Nanobody mutations at a nucleotidyltransferase surface

The nanobody covered a patch of helices and neighbouring loops on its target, a nucleotidyltransferase, where acidic and basic side chains lay among hydrophobic ones. Every structure and binding outcome described here came from computation, with no experimental measurement behind it.

Target sequence: MEYNLTKKEIRLDRKINELDRFVLDFCRLLDEYVLVSGYVSIIFGRSRATEDVDLLIPKMDIEEFSKRWEKIQNSGFECINTTEINEALAILNEGSNIRFSRKGKSIPNMEFKFIQNDIHKYSFGNKIKVIMKDETLYISSLEMQIAYKLMLGKEGNRKDLEDAKHIYELFKEKLNNEELLKLIRELNSEKEFELIK

Starting nanobody sequence: QVQLQESGGGLVQAGGSLRLSCAASGNTYRVDSMGWYRQAPGKEREFVAAIYGDLFTRYADSVKGRFTISRDNAKNTVYLQMNSLKPEDTAVYYCASLNTEYWGQGTQVTVSS

Folding the sequences together gives this model.
Amino acid sequence: MEYNLTKKEIRLDRKINELDRFVLDFCRLLDEYVLVSGYVSIIFGRSRATEDVDLLIPKMDIEEFSKRWEKIQNSGFECINTTEINEALAILNEGSNIRFSRKGKSIPNMEFKFIQNDIHKYSFGNKIKVIMKDETLYISSLEMQIAYKLMLGKEGNRKDLEDAKHIYELFKEKLNNEELLKLIRELNSEKEFELIK
Amino acid sequence: QVQLQESGGGLVQAGGSLRLSCAASGNTYRVDSMGWYRQAPGKEREFVAAIYGDLFTRYADSVKGRFTISRDNAKNTVYLQMNSLKPEDTAVYYCASLNTEYWGQGTQVTVSS
């Protein structure tokens, strides 16, 4: 594994599994996105399964969304929530996610959500490129992924604290530690950070 | 496609103030995260400030406490308020959409001693 901080690139020596293929197949249908949350931990070797992959997308008007919707539907995916494009866009504009799966399947799901809050905006603006063989994905910055998982850990979710610890330990020598500490303070997660150090 | 236009540069005495503006047009969904950079003659372009949404701001150490980045979302405009200007702040200032290839053309700031 190679992390180039200047280019904001990580090169993984990872064999593409079925979940990765699902994510890659879906994401190549998009212009811009950022993957966040649990899947980010899994590609870096967290030994746990997930049924959902979390994806943040810039907001789209109906014209752009319709184009994307048709491309997704024509590529073997379907929305679980609704078959009606206007209903799907309304769900997204209300701040909720819609879920896509391969046609005829119920899992895994791509949880598709518009960028809304400042955590989302930071994640998108600081996204990093992950290279696996000849494939690429975009994920949240490692510093924000750690800080966000620590914040989620406030509710006693051991999985989120373990995800944060895993990424922190793996990248400890390569992280922007000044930025990490700023984010942890901004998310009021200093206590949780002490638990995983 | 996004177009970025800086304005507000000029000549100012040391200790003075300027306010730079960066107006975005086109597909403005991609300007939620904006930054200011500067390039002095013979030097590489350096980071000055960034804003991610409304709440997360970041500054280079050399400008912290003197410069403030802000935005007016209704106008799709990002501002850089520059106070207590020093001759070493002399540079061409560029705004940029972070994580994309969109850059403005730059505006000259000259601080006389």

Residues are numbered sequentially along each chain, without an antibody numbering scheme. In the starting model, the binder's CDR1 lay against target Glu32, Lys59 and Lys121. CDR2 reached from target Asp118 and Tyr122 across to Glu179 and Glu186, and CDR3 met the backbone of target Phe124 and Gly125. Each variant was made from the best design so far and compared with it.

The Y29T variant was predicted to bind far more weakly than the starting design. Binder Tyr29 in CDR1 had packed against target Lys59, and with threonine there the complex could not be modelled reliably. An aromatic ring can lie along the hydrocarbon part of a lysine, which threonine was probably too short to do.

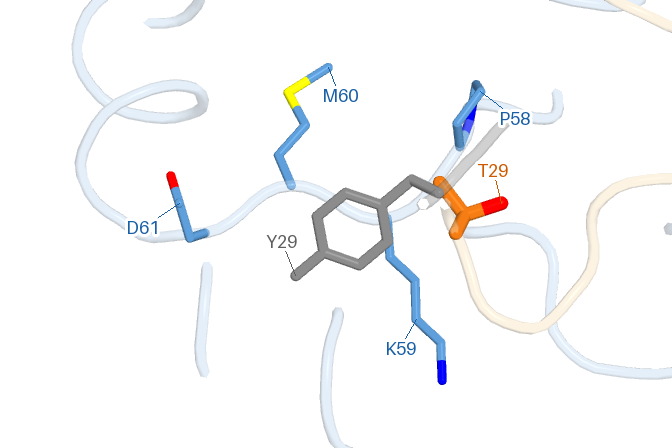
Y29T overlaid on the earlier pose near target Lys59 and Asp61, with the old side chain gray, the new one orange and target residues blue. The close-ups each come from a single predicted structure, whose polar contacts are dashed; only those that persist from model to model count as bonds in the text.

N99L was evaluated next, and the prediction was strongly unfavorable. Binder Asn99 in CDR3 had hydrogen-bonded to the backbone of target Phe124 and Gly125, whereas the variant had no dependable binding position. A branched, nonpolar side chain may have fitted poorly against those polar backbone groups.

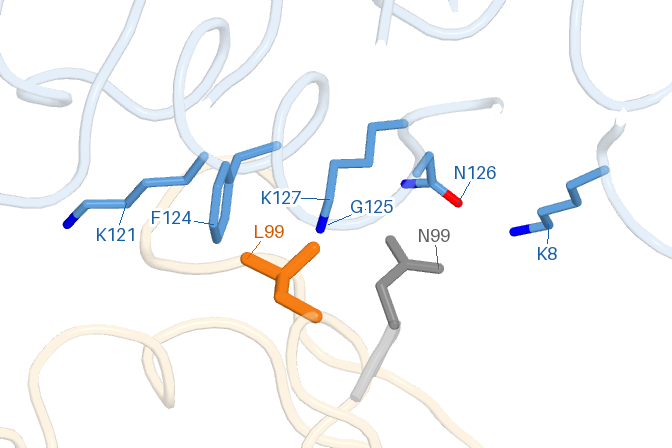
N99L overlaid on the earlier pose beside target Phe124, Gly125 and Lys127.

Y29E was expected to lower affinity sharply, and its placement on the target was uncertain. Glutamate might in principle have paired with target Lys59, but it lacked the ring that had packed there and brought negative charge near target Asp61 and Glu64. Both replacements at this position suggested that the ring mattered.

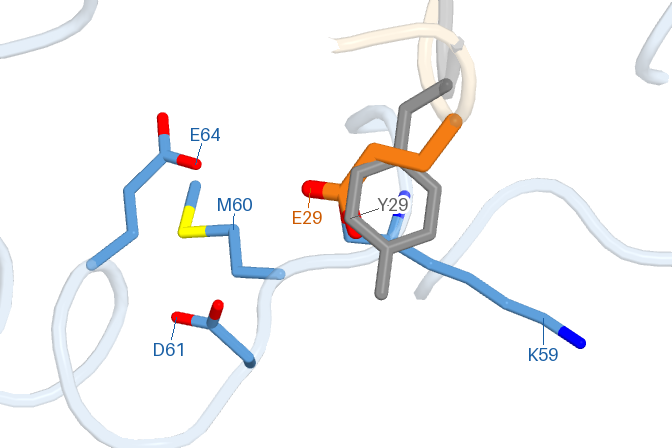
Y29E overlaid on the earlier pose near target Lys59, Asp61 and Glu64.

Against the starting design, the L98P variant won on predicted affinity. Binder Leu98 in CDR3 had only grazed target Gly125, while proline packed against it. Proline restricts the backbone and may have held the short loop in a suitable shape, even though binder Glu101 now sat near the like-charged target Glu32. L98P was carried forward as the best design so far.

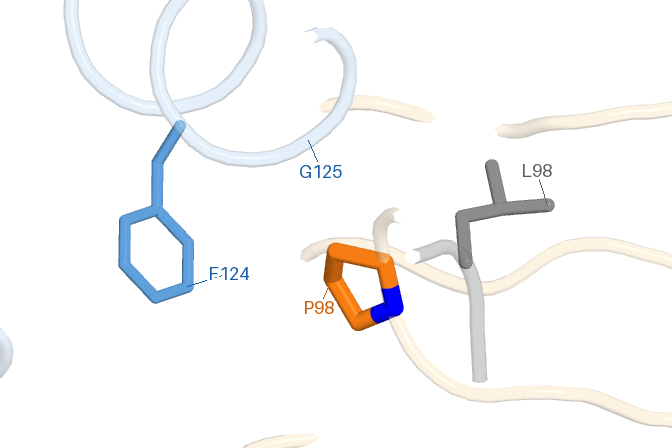
L98P beside target Phe124 and Gly125.

Predicted binding after D54G/N99G was about unchanged. In CDR2, binder Gly54 kept the backbone hydrogen bond to target Asp118 and shed the like-charge pairing that aspartate had made with it. In CDR3, binder Asn99 had by now been packing on target Lys127, and glycine made a backbone hydrogen bond to that residue instead. Binder Tyr29 also gained a hydrogen bond to target Asp61, and binder Thr100 packed on target Phe124. These gains brought no net advantage, and the pair was not kept.

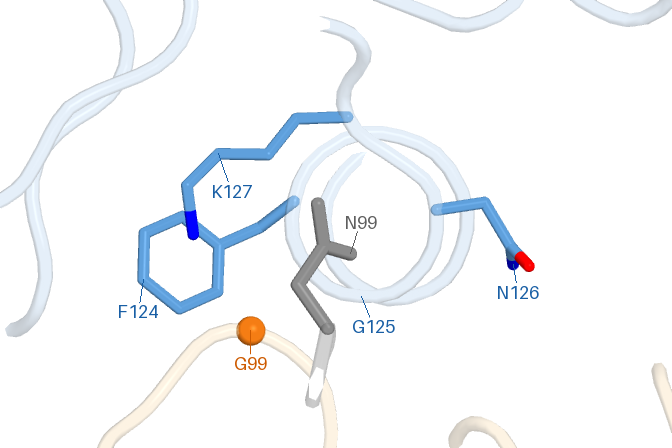
N99G beside target Phe124, Gly125, Asn126 and Lys127.

With R58K/P98L installed, the nanobody was predicted to be an inferior binder. Binder Arg58 in CDR2 had formed salt bridges with target Glu179 and Glu186. Lysine lost both, packing on target Tyr122 and Glu179 and hydrogen-bonding to Asn126, near the like-charged Lys8. The restored binder Leu98 made no lasting contact. Arginine's broad charged head may span the glutamates better, but undoing the proline could also have accounted for the drop.

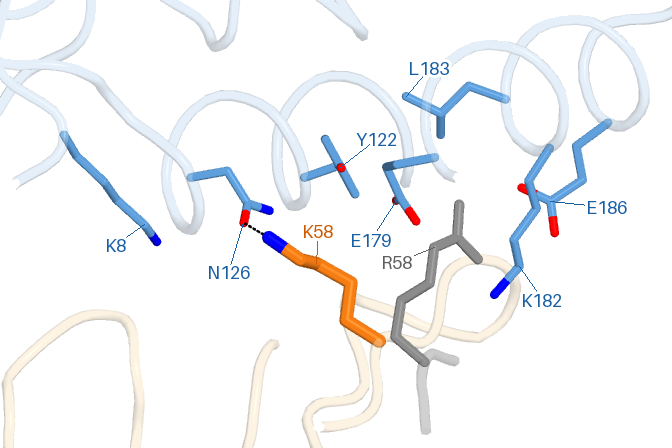
R58K among target Tyr122, Asn126, Glu179 and Glu186.

The Y52F/F56Y variant was computed to bind far more weakly than the best design so far, and no reliable complex emerged. In CDR2, binder Tyr52 lost the hydroxyl available for its hydrogen bond to target Asn126. Binder Phe56 gained one in a largely hydrophobic pocket lined by target Ile119, Tyr122, Met144 and Leu183, with Asp118 and Glu186 alongside. This variant could not separate the two effects.

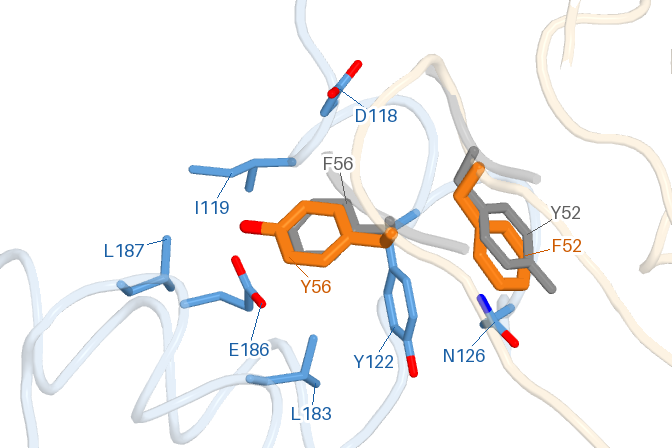
Y52F/F56Y near target Ile119, Tyr122, Asn126 and Leu183.

For S33K/P98L, the computed verdict was strongly unfavorable, with the binding position left unresolved. Binder Ser33 in CDR1 had lightly touched target Lys121, so a lysine there may have been repelled. The variant also gave up the proline's packing on target Gly125, although the starting design had formed a defined interface with Leu98, which cast suspicion on the new lysine.

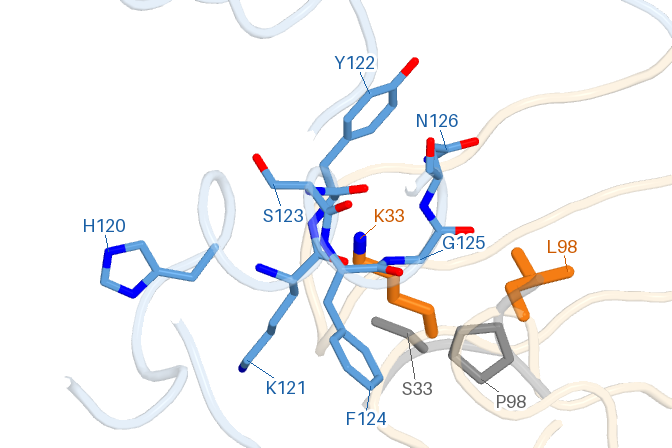
S33K/P98L overlaid on the earlier pose near target Lys121, Phe124 and Gly125.

P98L/N99T was expected to reduce affinity greatly. It replaced the CDR3 residues that had packed on target Gly125 and Lys127, and the model no longer placed the binder with confidence. Threonine branches close to the backbone and may have crowded this turn, on top of the loss of proline.

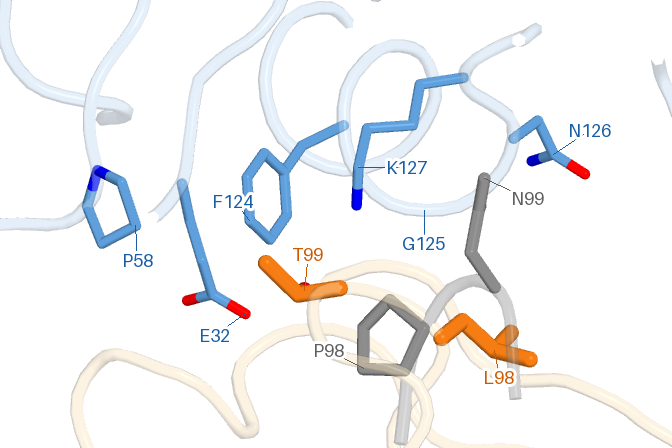
P98L/N99T overlaid on the earlier pose near target Gly125, Asn126 and Lys127.

Against the best design so far, the N27D variant lost heavily on predicted affinity and had no trustworthy docked structure. Binder Asn27 in CDR1 had only brushed target Glu64. Aspartate is nearly the same shape but negatively charged, so repulsion was plausible, though so light a contact hardly explained the size of the loss.

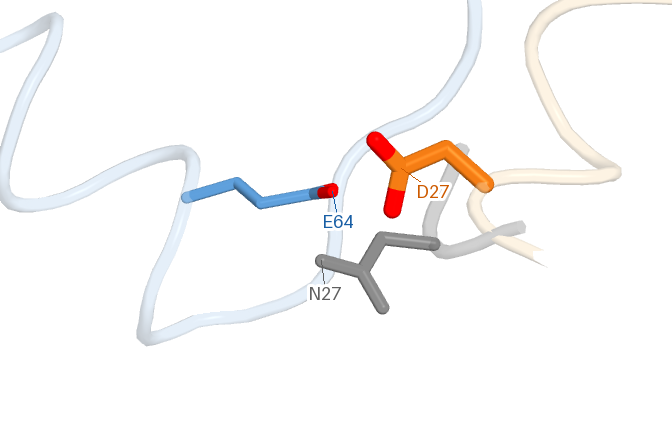
N27D overlaid on the earlier pose near target Glu64.

Modelled binding after G53L/N99D was greatly reduced, and the arrangement of the complex was uncertain. Binder Gly53 in CDR2 had been in faint contact with target Asp118 and Lys121, where leucine may have lacked room or strained the turn. Binder Asp99 could in principle have attracted target Lys127, but any such benefit did not save the pair. Neither mutation was tested alone.

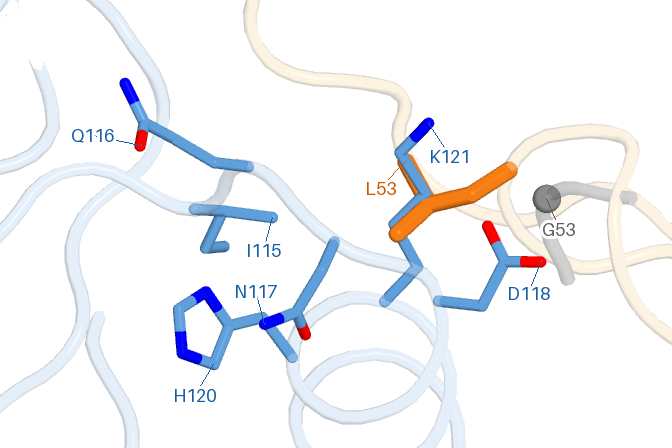
G53L overlaid on the earlier pose near target Asp118 and Lys121.

With F56L installed, the nanobody was predicted to be a much poorer binder, with no well-defined binding mode. Leucine kept position 56 hydrophobic but was smaller and not flat. The pocket formed by target Ile119, Tyr122, Met144 and Leu183 therefore seemed to need the shape of the phenyl ring as well as its nonpolar character.

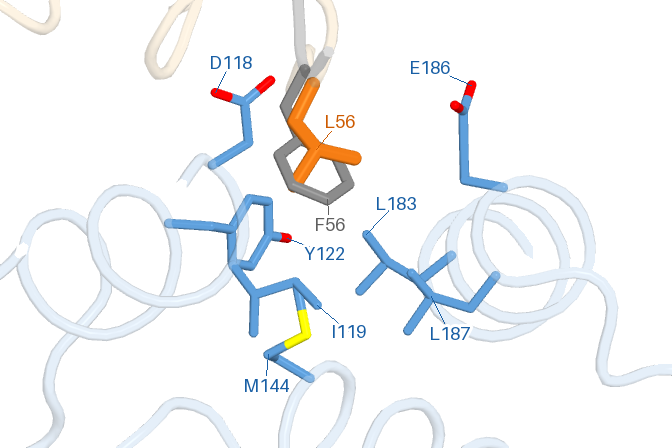
F56L among target Ile119, Tyr122, Met144 and Leu183.

The F56Y variant was likewise predicted to bind far more weakly and could not be placed reliably. It retained the ring and added only a hydroxyl, which may have been too bulky or too polar near target Met144 and Leu183. This mutation alone could account for the Y52F/F56Y result, leaving the effect of Y52F unknown.

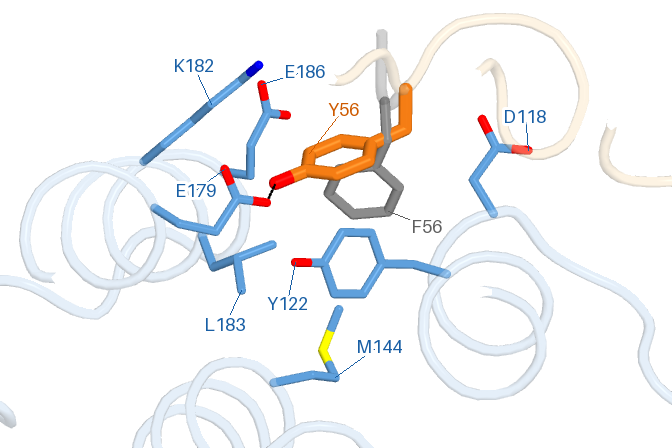
F56Y near target Tyr122, Met144, Leu183 and Glu186.

D32Y/R58E was evaluated, and the prediction was strongly unfavorable, without a credible bound structure. Binder Asp32 in CDR1 had formed a salt bridge with target Lys121, which tyrosine could not replace. The charge reversal at binder position 58 would have set a glutamate against target Glu179 and Glu186. Either change could have been responsible.

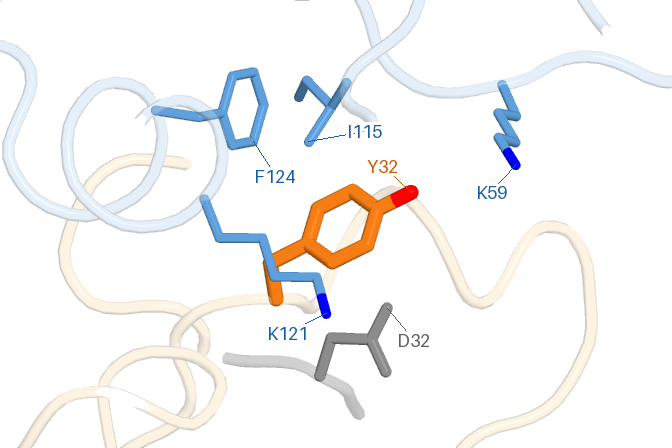
D32Y near target Lys59, Ile115, Lys121 and Phe124.

T28I was expected to lower affinity steeply. Neither threonine nor isoleucine at this CDR1 position made a persistent contact with the target, so the contacts did not explain the result. An indirect effect on the loop carrying binder Tyr29 was possible.

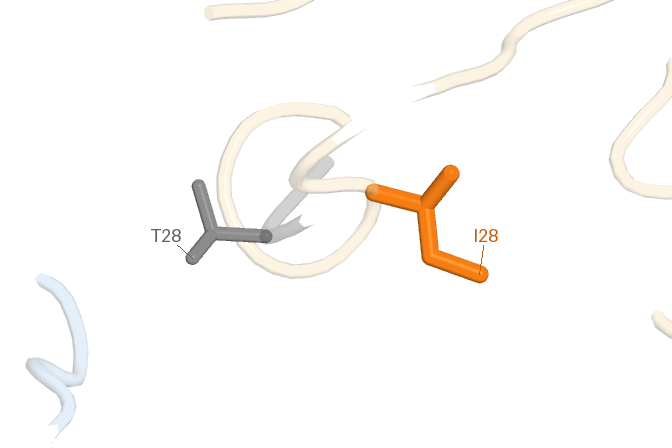
T28I with the earlier binder overlaid on the new pose, and no target residue near enough to draw.

Against the best design so far, the F56H/N99K variant lost by a wide margin in predicted affinity, and its position on the target was unresolved. Histidine offered a smaller, polar ring to the pocket that binder Phe56 had filled. Binder Lys99 would have brought positive charge toward target Lys127, where asparagine had packed. Both were plausible liabilities.

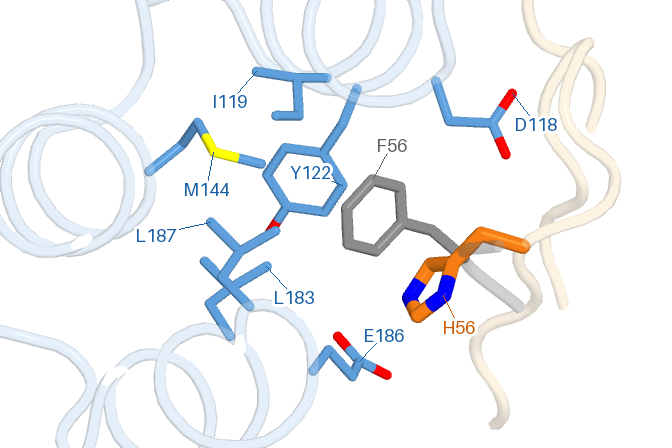
F56H overlaid on the earlier pose among target Ile119, Tyr122, Met144 and Leu183.

Predicted binding after F56H/P98T was greatly reduced, again without a dependable complex. The histidine was now paired with loss of the proline that had packed on target Gly125. Histidine was never tested alone, but both of its variants agreed with the pocket's apparent preference for phenylalanine.

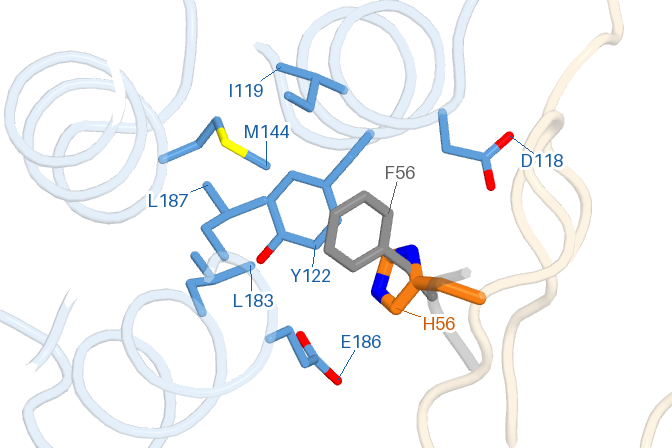
F56H overlaid on the earlier pose near target Asp118, Tyr122 and Leu183.

With S33W/N99G installed, the nanobody was predicted to be a far superior binder. Where binder Ser33 had just reached target Lys121, tryptophan packed against Ile115, Lys121 and Phe124. Binder Gly99 again exchanged packing on target Lys127 for a backbone hydrogen bond, while binder Tyr52 stopped packing on target Gly125 and Asn126. The broad indole ring was a plausible source of the gain, since N99G had earlier been part of a neutral pair, but neither mutation was isolated. Both were kept.

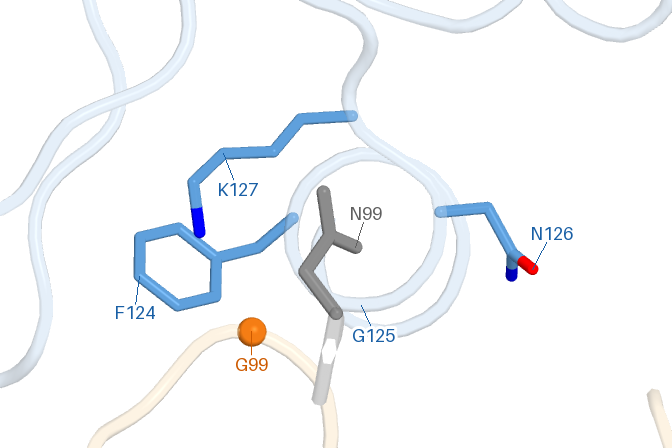
N99G next to target Phe124, Gly125, Asn126 and Lys127.

The best design overall carried S33W/L98P/N99G. It had a confidently modelled interface and was predicted to bind far better than the starting nanobody.

Final nanobody sequence: QVQLQESGGGLVQAGGSLRLSCAASGNTYRVDWMGWYRQAPGKEREFVAAIYGDLFTRYADSVKGRFTISRDNAKNTVYLQMNSLKPEDTAVYYCASPGTEYWGQGTQVTVSS

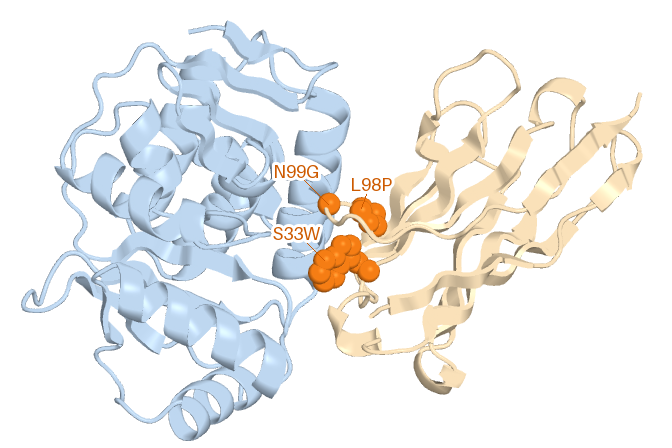
The whole final complex, with the target pale blue, the binder pale orange and side chains that differ from the start as orange spheres.

The predictions favored aromatic side chains at several binder positions. Phe56 filled the pocket around target Ile119, Tyr122, Met144 and Leu183, where leucine and tyrosine each fared badly. Tyr29 packed on target Lys59 and Met60 and hydrogen-bonded to Asp61 and Glu64 in the final model, and neither threonine nor glutamate could stand in for it. Trp33 covered target Ile115, Lys121 and Phe124. In CDR3, the predictions favored Pro98 against target Gly125, followed by glycine or asparagine at position 99, with leucine there clearly disfavored.

Polar contacts completed the modelled interface, though their individual value was not isolated. Binder Arg58 paired with target Glu179 and Glu186, binder Arg30 with target Glu64, and binder Lys64 with target Glu178. Binder Tyr52 hydrogen-bonded to target Asn126, and the backbone of binder Asp54 and Leu55 to target Asp118. On these predictions, the changes to avoid were replacing Phe56 or Tyr29, disturbing Asn27 or Thr28 despite their minimal contact and, less certainly, adding bulk at Gly53 or introducing like charges opposite target Lys121, Lys127 or the Glu179 and Glu186 pair.